Client: My target is a CHAT domain-containing protein from Mesorhizobium, possibly just one domain of it.

Target sequence: MKTVHIIDCHYAKDYYHDKHEGPILQQLLKAFNIHSDYRITLDRKHFREAVVQANKAKCDVLHIAGHGNGDGIASSSGRGSLLWADFVEMFQGSDPAPKILVMSTCCGASSGLGRAFSRSTNRPKLIIGSSDARYFDDYVAAWALLYRRLNCKDIDIEAMQQVLAKICAVVHKSFRYLGWDDERERYVRYPSKRTRFDVVERE

Starting antibody Fv: VH: QVQLQQSGAELARPGASVKLSCKASGYTFSLSSFQWLKQRPGQGLEWIGAIFPILGFTKFTQKFKDKATLTADKSSTTAYMQLSSLASEDSAVYYCARELPINGFAMYWGQGTTLTVSS VL: QAVVTQESALTTSPGETVTLTCRSSTGAVTKGNYANWVQEKPDHLFTGLIGGTSSRTPGVPARFSGSLIGDKAALIITGAQTEDEAIYFCALWYNIQYVFGGGTKLTVL

Backbone model:
């Protein structure tokens, strides 16, 4: 059974305006026959506990939903950002990090996060997210496409590139992944900044 | 609290169609799925299908995939089930149940709608 | 395809703890089966008790709890009351559908 752990650290106003990515995603995942656990976290302590619990459960995907920027994740309590180094530190322990980390946060697939994890031996194989700020509806659409096609058991990079290309074409070109490259000992970004191909609308 | 109000009893002839409704109260309509169930006298509960209103996604058992059509109207917060080509075996009480993942997939049940197909 | 099996009937007394079980024909029940427990009282009154194996529906008395015990899902009524006399259905999720058990008639004497 594929398992996704969802940690939701959105602002209170997002809940007030019916922008609940987590619950929508849980229904979608159930429809796709994917088991999910969902936890709302209100501060750094509870966020760390949720990350530790996800690692202990050996989930296939850890999905982070909330606000962020190029430097980190915004706390739902409003107590400033959780910087990438502090976030990565939460994965350090006896339990392996999930193979796939989905960052449903603004700028979540940043080079900063990739660099922070590359200094660790306990890291995800794939980090998936956007390079900029996306609207709530864009994230929901992107993750529907991702999880519809995701194969957690045998991660095929070419298949993941095809899925991401569809997300870029249908939702927004800023979606990407950071994939760990064993030979280079770093994360490699897809699509790369040097890629000339853009999705061309027909008609 | 979450409440579901189902439409009133229906009497139909064989071969006709009927549309049953399930009105949900509250502002979380988009955050739930709606399950539909059948109970005939002296029999247990039989799951028909579900609709996920935010995406319009539906699922059915093989038995009901050609019998039932599920729709949802976000503006009226109402889920619908249409049953077609009615036969005496379709006489039953039909329930909707609202499933909320935020409450661990807890279900909130409607009061049921009795359908009688003149046999 | 999958069959969900429950005890047909159980009898208990007020104040006793009673456990209702839910078995899957496909193997051990897991959290991925989202075990759901529903109470039916006279005149087709259905009340959801437990979802997702162990999550109590808001407003349901604390004496009702759900868990996995061995290979089965379980509904535990701690300190049964006479008003708990009802039929209890279990439902298990199998990829694309729920499958309901036949129900357990609980008698409280």
């Amino acid at each position: 059974m594929k398992t996704v752990h969802i940690i939701d650290c959105h602002y209170a106003k997002d809940y007030y305006h019916d922008k609940h990515e987590g619950p929508i995603l849980q229904q979608l995942l159930k429809a796709f026959n994917i088991h999910s656990d969902y936890r709302i976290t209100l501060d750094r302590k509870h966020f760390r506990e949720a990350v530790v619990q996800a690692n202990k459960a050996k989930c296939d995907v850890l999905h982070i939903a909330g606000h962020g920027n190029g430097d980190g994740i915004a706390s739902s309590s409003g107590r400033g950002s959780l910087l990438w180094a502090d976030f990565v530190e939460m994965f350090q322990g006896s339990d392996p990090a999930p193979k796939i980390l989905v960052m449903s946060t603004c700028c979540g697939a940043s080079s900063g996060l990739g660099r922070a994890f590359s200094r660790s031996t306990n890291r995800p194989k794939l980090i998936i997210g956007s390079s900029d700020a996306r609207y709530f509806d864009d994230y929901v659409a992107a993750w529907a496409l991702l999880y519809r096609r995701l194969n957690c058991k045998d991660i095929d990079i070419e298949a993941m590139q095809q899925v991401l290309a569809k997300i870029c074409a249908v939702v927004h070109k800023s979606f990407r992944y950071l994939g760990w490259d064993d030979e280079r000992e770093r994360y490699v970004r897809y699509p790369s900044k040097r890629t000339r191909f853009d999705v061309v609308e027909r008609e | 609290q979450v409440q579901l109000q189902q439409s009133g009893a229906e009497l139909a002839r064989p071969g006709a169609s009927v549309k049953l409704s399930c009105k949900a109260s509250g502002y979380t309509f988009s955050l739930s799925s709606f399950q539909w169930l059948k109970q005939r006298p002296g029999q247990g509960l039989e799951w028909i299908g579900a609709i996920f209103p935010i995406l319009g996604f539906t699922k059915f058992t093989q038995k009901f995939k050609d019998k039932a059509t599920l729709t949802a109207d976000k503006s009226s917060t109402t889920a619908y089930m249409q049953l077609s080509s009615l036969a005496s075996e379709d006489s039953a009480v039909y329930y909707c149940a609202r499933e909320l993942p935020i409450n661990g997939f807890a279900m909130y049940w409607g009061q049921g709608t009795t359908l009688t197909v003149s046999s | 395809q999958a069959v969900v099996t429950q005890e047909s009937a159980l009898t208990t007394s007020p104040g006793e703890t009673v456990t209702l079980t839910c078995r899957s024909s496909t193997g051990a029940v897991t959290k991925g089966n989202y075990a759901n427990w529903v109470q039916e009282k006279p005149d087709h009154l259905f009340t959801g008790l437990i979802g997702g194996t162990s999550s109590r529906t808001p407003g349901v008395p604390a004496r009702f709890s759900g868990s996995l015990i061995g290979d089965k899902a379980a509904l535990i009524i701690t300190g049964a009351q006479t008003e708990d006399e009802a039929i209890y259905f279990c439902a298990l999720w199998y990829n694309i559908q729920y499958v309901f058990g036949g129900g357990t008639k609980l008698t409280v004497l």

Where does the binder sit?

Consultant: Mainly on the target's helical stretch from P23 to A31. H: and L: mark the binder's heavy and light chains, each numbered sequentially; unprefixed residues are the target's. Every structure and effect comes from a computer model's assessment of the interface, not from measurement. Each step is compared with the running best.

Client: L:Y34 rests against K30. Does L:Y34Q strengthen binding?

Consultant: No, predicted binding gets far weaker. No reliable pose emerges; glutamine probably cannot replace the ring's broad surface against the lysine.

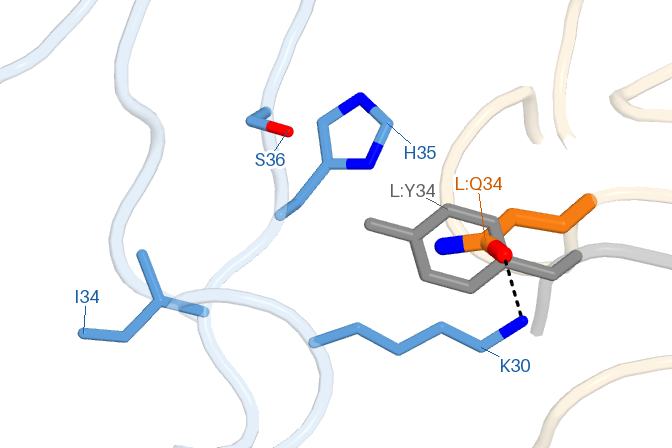
L:Y34Q near K30 and H35, with the old side chain gray, the new orange and target residues blue. Dashes in these pictures mark polar contacts in a single prediction; the description keeps to bonds found in a majority of the models.

Client: H:F105 packs against Q26 and K30. Claim: H:F105G and the running best bind about equally. True or false?

Consultant: False; the variant is predicted to bind far worse. Its placement is uncertain, and removing the side chain presumably leaves a gap.

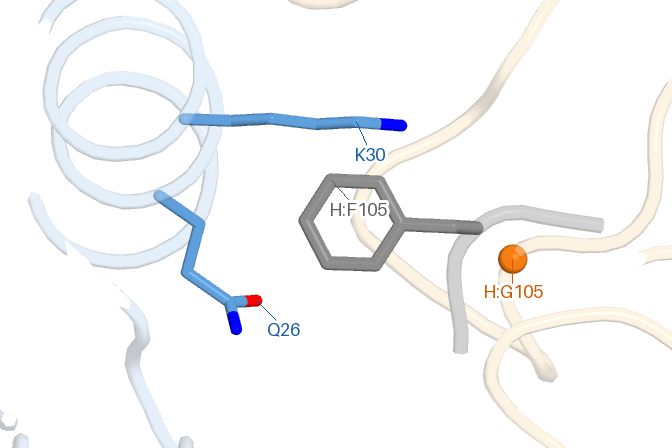
H:F105G overlaid on the earlier pose, beside Q26 and K30.

Client: H:L31 touches I24. H:L31R: good idea or bad?

Consultant: Bad idea; predicted binding drops. The model finds no dependable pose. A charged side chain may suit the nonpolar I24 poorly.

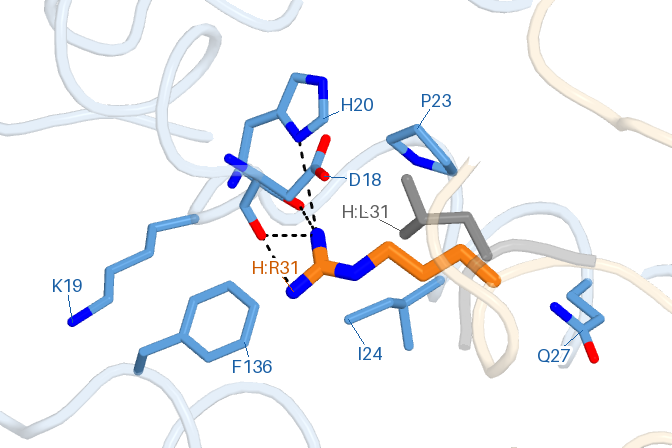
H:L31R near I24 and Q27.

Client: H:L31 meets I24, L:Y34 meets K30, and L:N95 hydrogen-bonds to N33. Can you tell me how binding shifts with H:L31F, L:Y34R and L:N95Y together?

Consultant: It shifts far downward in the prediction, leaving no trustworthy pose. Arginine might repel K30, but no edit can be singled out.

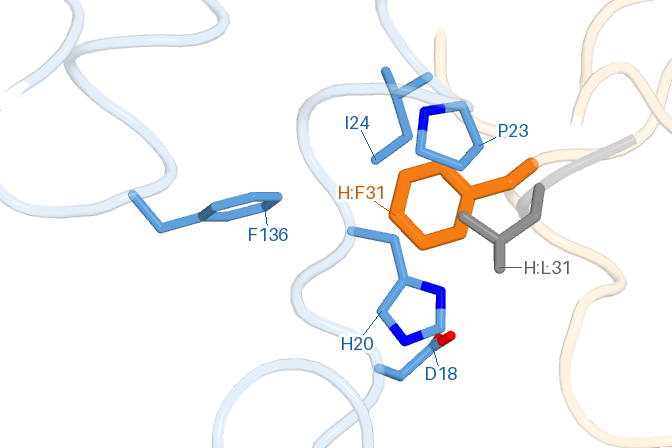
H:L31F overlaid on the earlier pose, near P23 and I24.

Client: H:S33 grazes Q27, H:L55 touches L28, and H:P101 covers P23, Q26 and Q27. What's the effect of H:S33T, H:L55F and H:P101V?

Consultant: Negative, strongly so in the model. The pose is unresolved. Added bulk or the loss of proline's rigidity could be responsible.

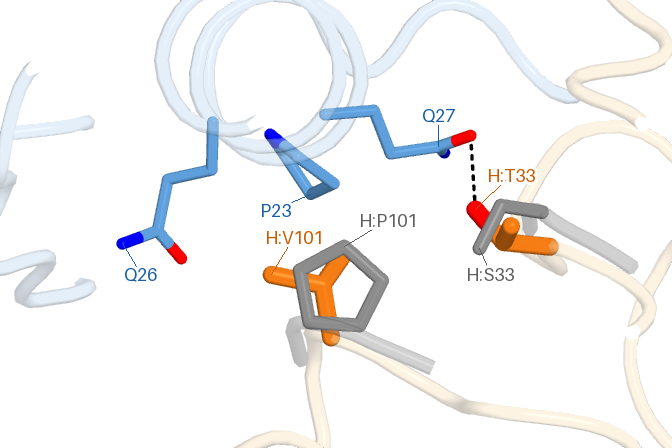
H:P101V and H:S33T near P23, Q26 and Q27.

Client: H:S33 only brushes Q27. Does H:S33Y strengthen binding?

Consultant: No, computed binding gets much weaker. There is no convincing pose, perhaps because tyrosine has no room here.

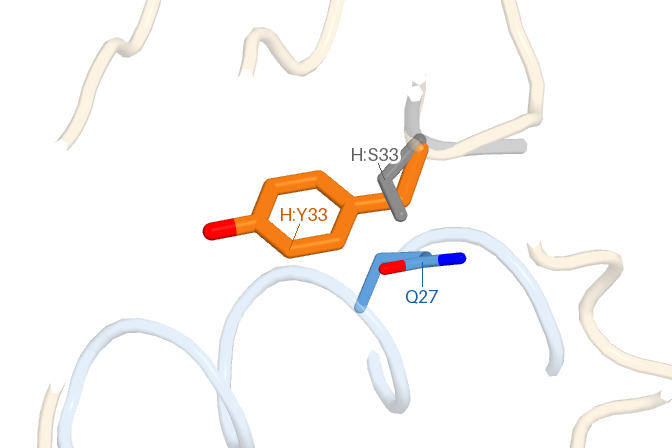
H:S33Y overlaid on the earlier pose, beside Q27.

Client: L:G32 hardly reaches H35. Claim: L:G32N binds about as well as the running best. True or false?

Consultant: False; it is predicted to bind better and becomes the running best. Asparagine packs against H35 and hydrogen-bonds to the S36 backbone, plausibly adding an anchor on that strand. The pose shifts: H:P101 gains I24, H:F105 gains Q27, and H:I102 trades P23 for D18.

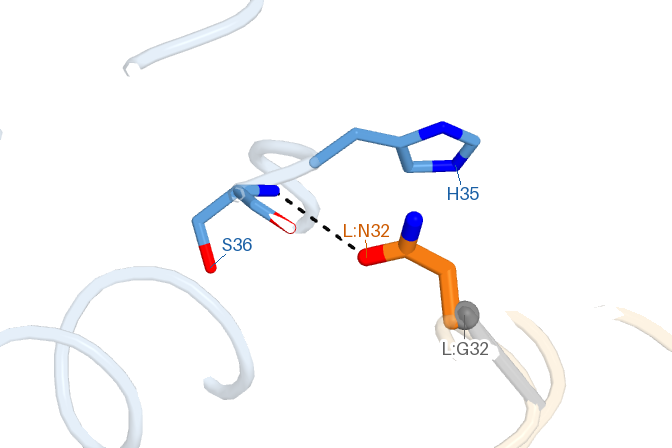
L:G32N near H35 and S36, with the old binder overlaid on the new pose.

Client: L:I96 has no consistent target contact. L:I96A: good idea or bad?

Consultant: Good idea; predicted affinity rises, so the edit is kept. Alanine just skims A31 and N33, but L:W93 gains a hydrogen bond to the K30 backbone, and L:N95 swaps packing on N33 for a hydrogen bond. Less bulk may let the loop settle.

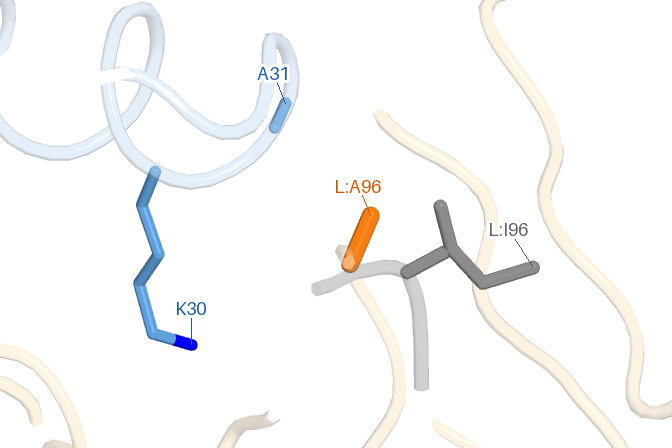
L:I96A near K30 and A31.

Client: H:L55 now touches A144, H:I102 touches H20 and P23, and H:F105 covers Q26, Q27 and K30. How does binding shift, if at all, with H:L55V, H:I102V and H:F105L?

Consultant: Steeply downward, the model says. H:V55 retains A144, but H:V102 only grazes D18 and H20, and H:L105 scarcely reaches Q27. L:N32 also loses its S36 bond. Thinner packing is a likely cause, though the edits aren't separated.

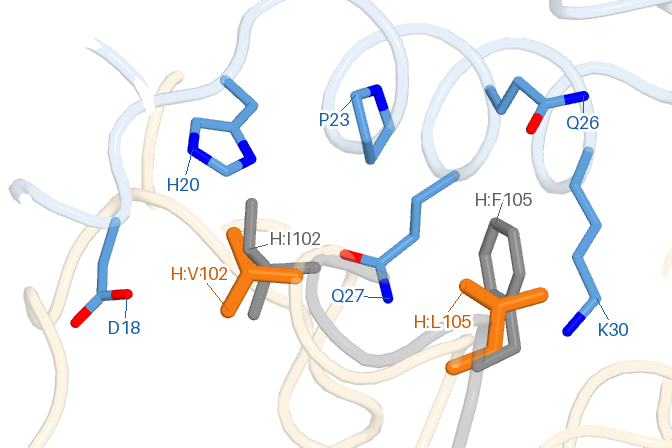
H:F105L and H:I102V near H20, P23, Q27 and K30.

Client: H:F52 lies against Q27 and A31, H:L55 against A144, and H:I102 against H20 and P23. What's the effect of H:F52Y, H:L55V and H:I102Y?

Consultant: Positive, as predicted binding goes, and all three carry forward. H:Y52 keeps the same partners, while H:V55 meets L28 and A141. H:Y102 spreads over D18, H20, P23 and I24, hydrogen-bonding to the D18 and H20 backbones. The overall fit may be closer, but this step cannot assign credit.

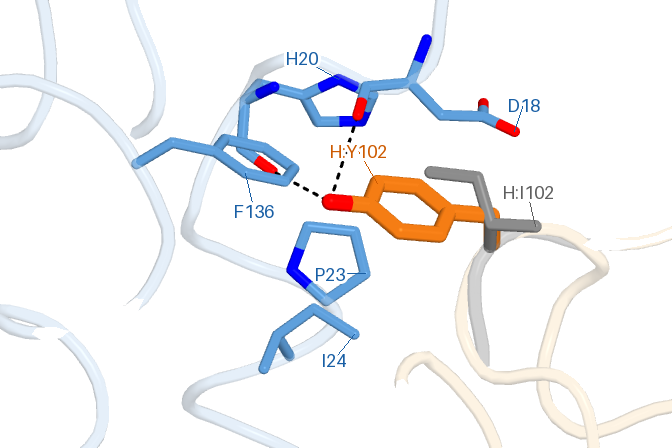
H:I102Y near D18, H20, P23 and I24.

Client: H:Y102 has those two hydrogen bonds and four packing partners. Does H:Y102F strengthen binding?

Consultant: No, predicted binding stays about the same, so tyrosine remains. Phenylalanine keeps the packing without the bonds, suggesting they add little.

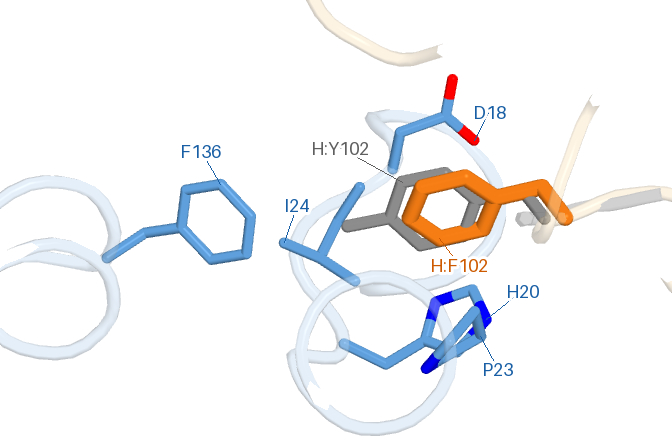
H:Y102F near D18, H20, P23 and I24.

Client: H:V55 touches L28 and A141, H:Y102 spans D18, H20, P23 and I24, and L:Y98 hydrogen-bonds to K30. Claim: combining H:V55F, H:Y102K and L:Y98D leaves binding about equal. True or false?

Consultant: False; modelled binding is far worse. H:F55 keeps both partners, H:K102 exchanges its packing for a salt bridge with D18, and L:D98 has no lasting contact. L:N32 and L:Y34 lose their bonds to S36, though L:N32 gains one to H35. The new charge pair apparently cannot offset the combined losses.

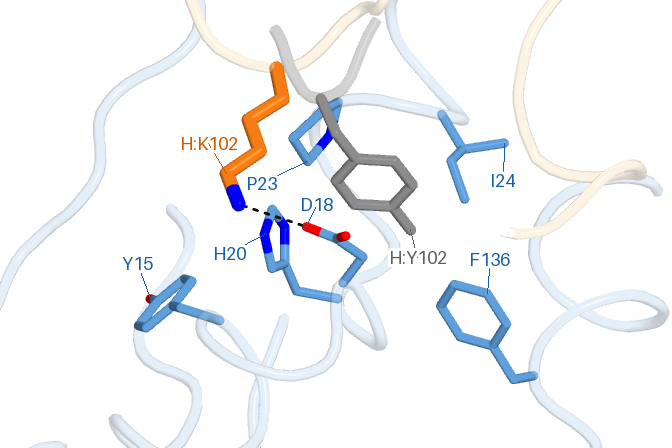
H:Y102K near D18, H20 and P23.

Client: H:Y52 sits against Q27 and A31. H:Y52W: good idea or bad?

Consultant: Bad idea; expected binding drops sharply. Tryptophan keeps both partners and the H:E99 backbone gains a hydrogen bond to Q27, so the contacts don't explain it. The larger ring may strain the fit.

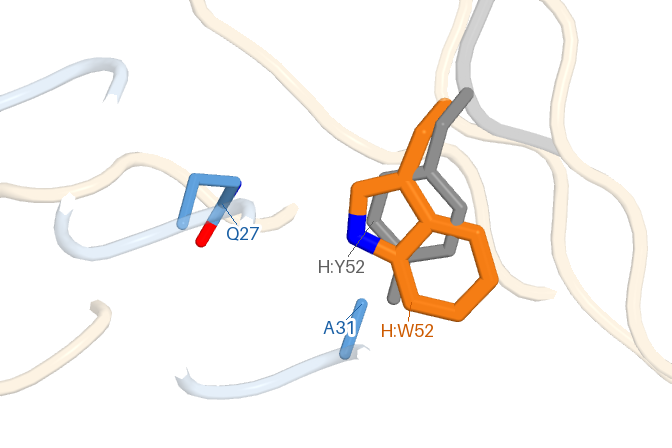
H:Y52W beside Q27 and A31.

Client: H:Y102 still covers D18, H20, P23 and I24. Could you tell me how binding shifts with H:Y102I?

Consultant: It doesn't appreciably shift in the prediction, and the running best stands. Isoleucine touches only H20 and P23, while H:Y27 picks up D18 and H:L31 picks up K19. This suggests the earlier triple edit owes its gain more to H:F52Y, H:L55V or both.

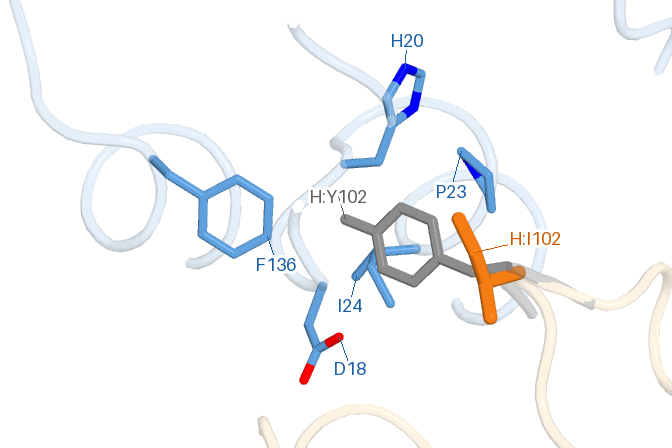
H:Y102I near H20, P23 and I24.

Client: H:Y52 contacts Q27 and A31. What's the effect of H:Y52R?

Consultant: Negative, with predicted binding far lower and no credible pose. A flexible, charged chain probably cannot mimic a compact ring against the helix.

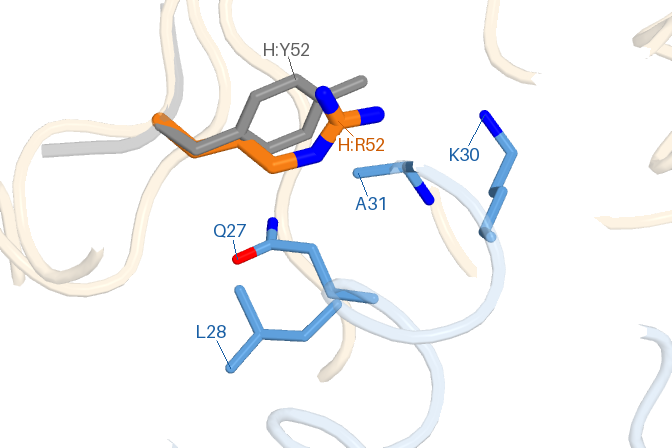
H:Y52R overlaid on the earlier pose, near Q27 and A31.

Client: H:F105 presses against Q26, Q27 and K30. Does H:F105T strengthen binding?

Consultant: No, computed binding gets far weaker. Threonine makes no stable contact, and the binder moves. H:I54 reaches D18 and I24, and H:K74 pairs with D18, but packing is lost between H:L31 and I24, H:Y52 and A31, and H:V55 and L28. The ring seems to hold the binder in place.

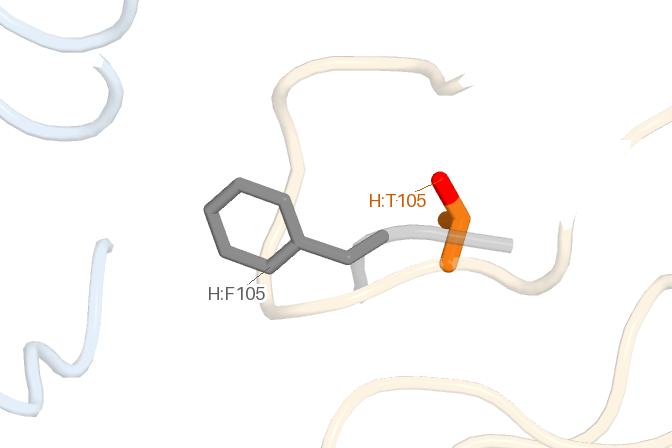
H:F105T with the old binder overlaid on the new pose, and no target residue near enough to draw.

Client: H:E99 forms a salt bridge with K30. Claim: H:E99D and the running best bind about equally. True or false?

Consultant: False; the variant is predicted to bind far worse. The bridge survives and H:I54 gains I24, but H:P101 loses Q27, and H:Y102 loses its D18 packing and H20 bond. The shorter acid may pull the loop out of position to reach K30.

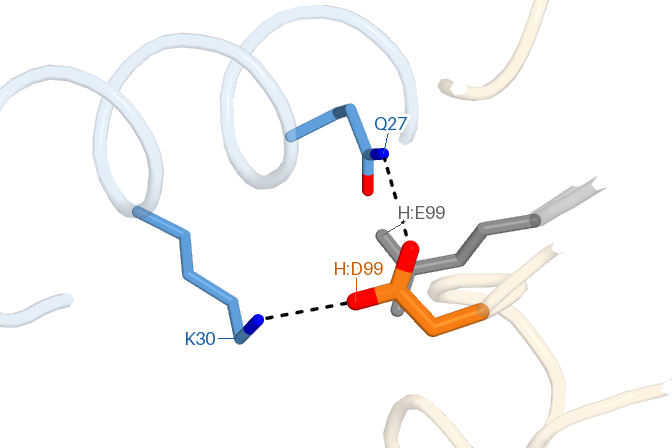
H:E99D near Q27 and K30.

Client: Which design is best overall?

Consultant: The one carrying L:G32N, L:I96A, H:F52Y, H:L55V and H:I102Y. It is predicted to bind far better than the start, with a confidently modelled interface.

Final sequence: VH: QVQLQQSGAELARPGASVKLSCKASGYTFSLSSFQWLKQRPGQGLEWIGAIYPIVGFTKFTQKFKDKATLTADKSSTTAYMQLSSLASEDSAVYYCARELPYNGFAMYWGQGTTLTVSS VL: QAVVTQESALTTSPGETVTLTCRSSTGAVTKNNYANWVQEKPDHLFTGLIGGTSSRTPGVPARFSGSLIGDKAALIITGAQTEDEAIYFCALWYNAQYVFGGGTKLTVL

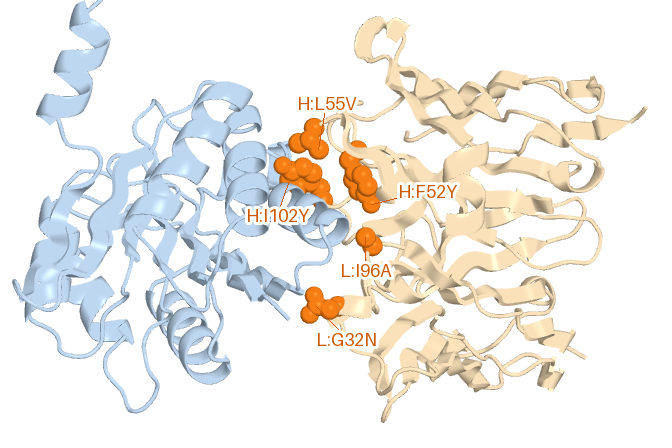
The final complex, with the target pale blue, the binder pale orange and changed side chains as orange spheres.

Client: What does this target want from a binder?

Consultant: The predictions favor enclosing K30 with the aromatics H:F105, L:Y34, L:W93 and L:Y98, plus a glutamate at H:99, where length seems to matter as well as charge. Along the helix, they favor a single aromatic ring at H:52 against Q27 and A31, and leucine at H:31 against I24. H:V55 and H:P101 add packing, though neither is tested alone. Asparagine at L:32 suits the H35 and S36 strand, and a small residue suits L:96. H:102 accepts tyrosine, phenylalanine or isoleucine about equally.

They disfavor shrinking H:105 or H:99, glutamine at L:34, a bulky ring at H:33, tryptophan at H:52, and arginine at H:31 or H:52.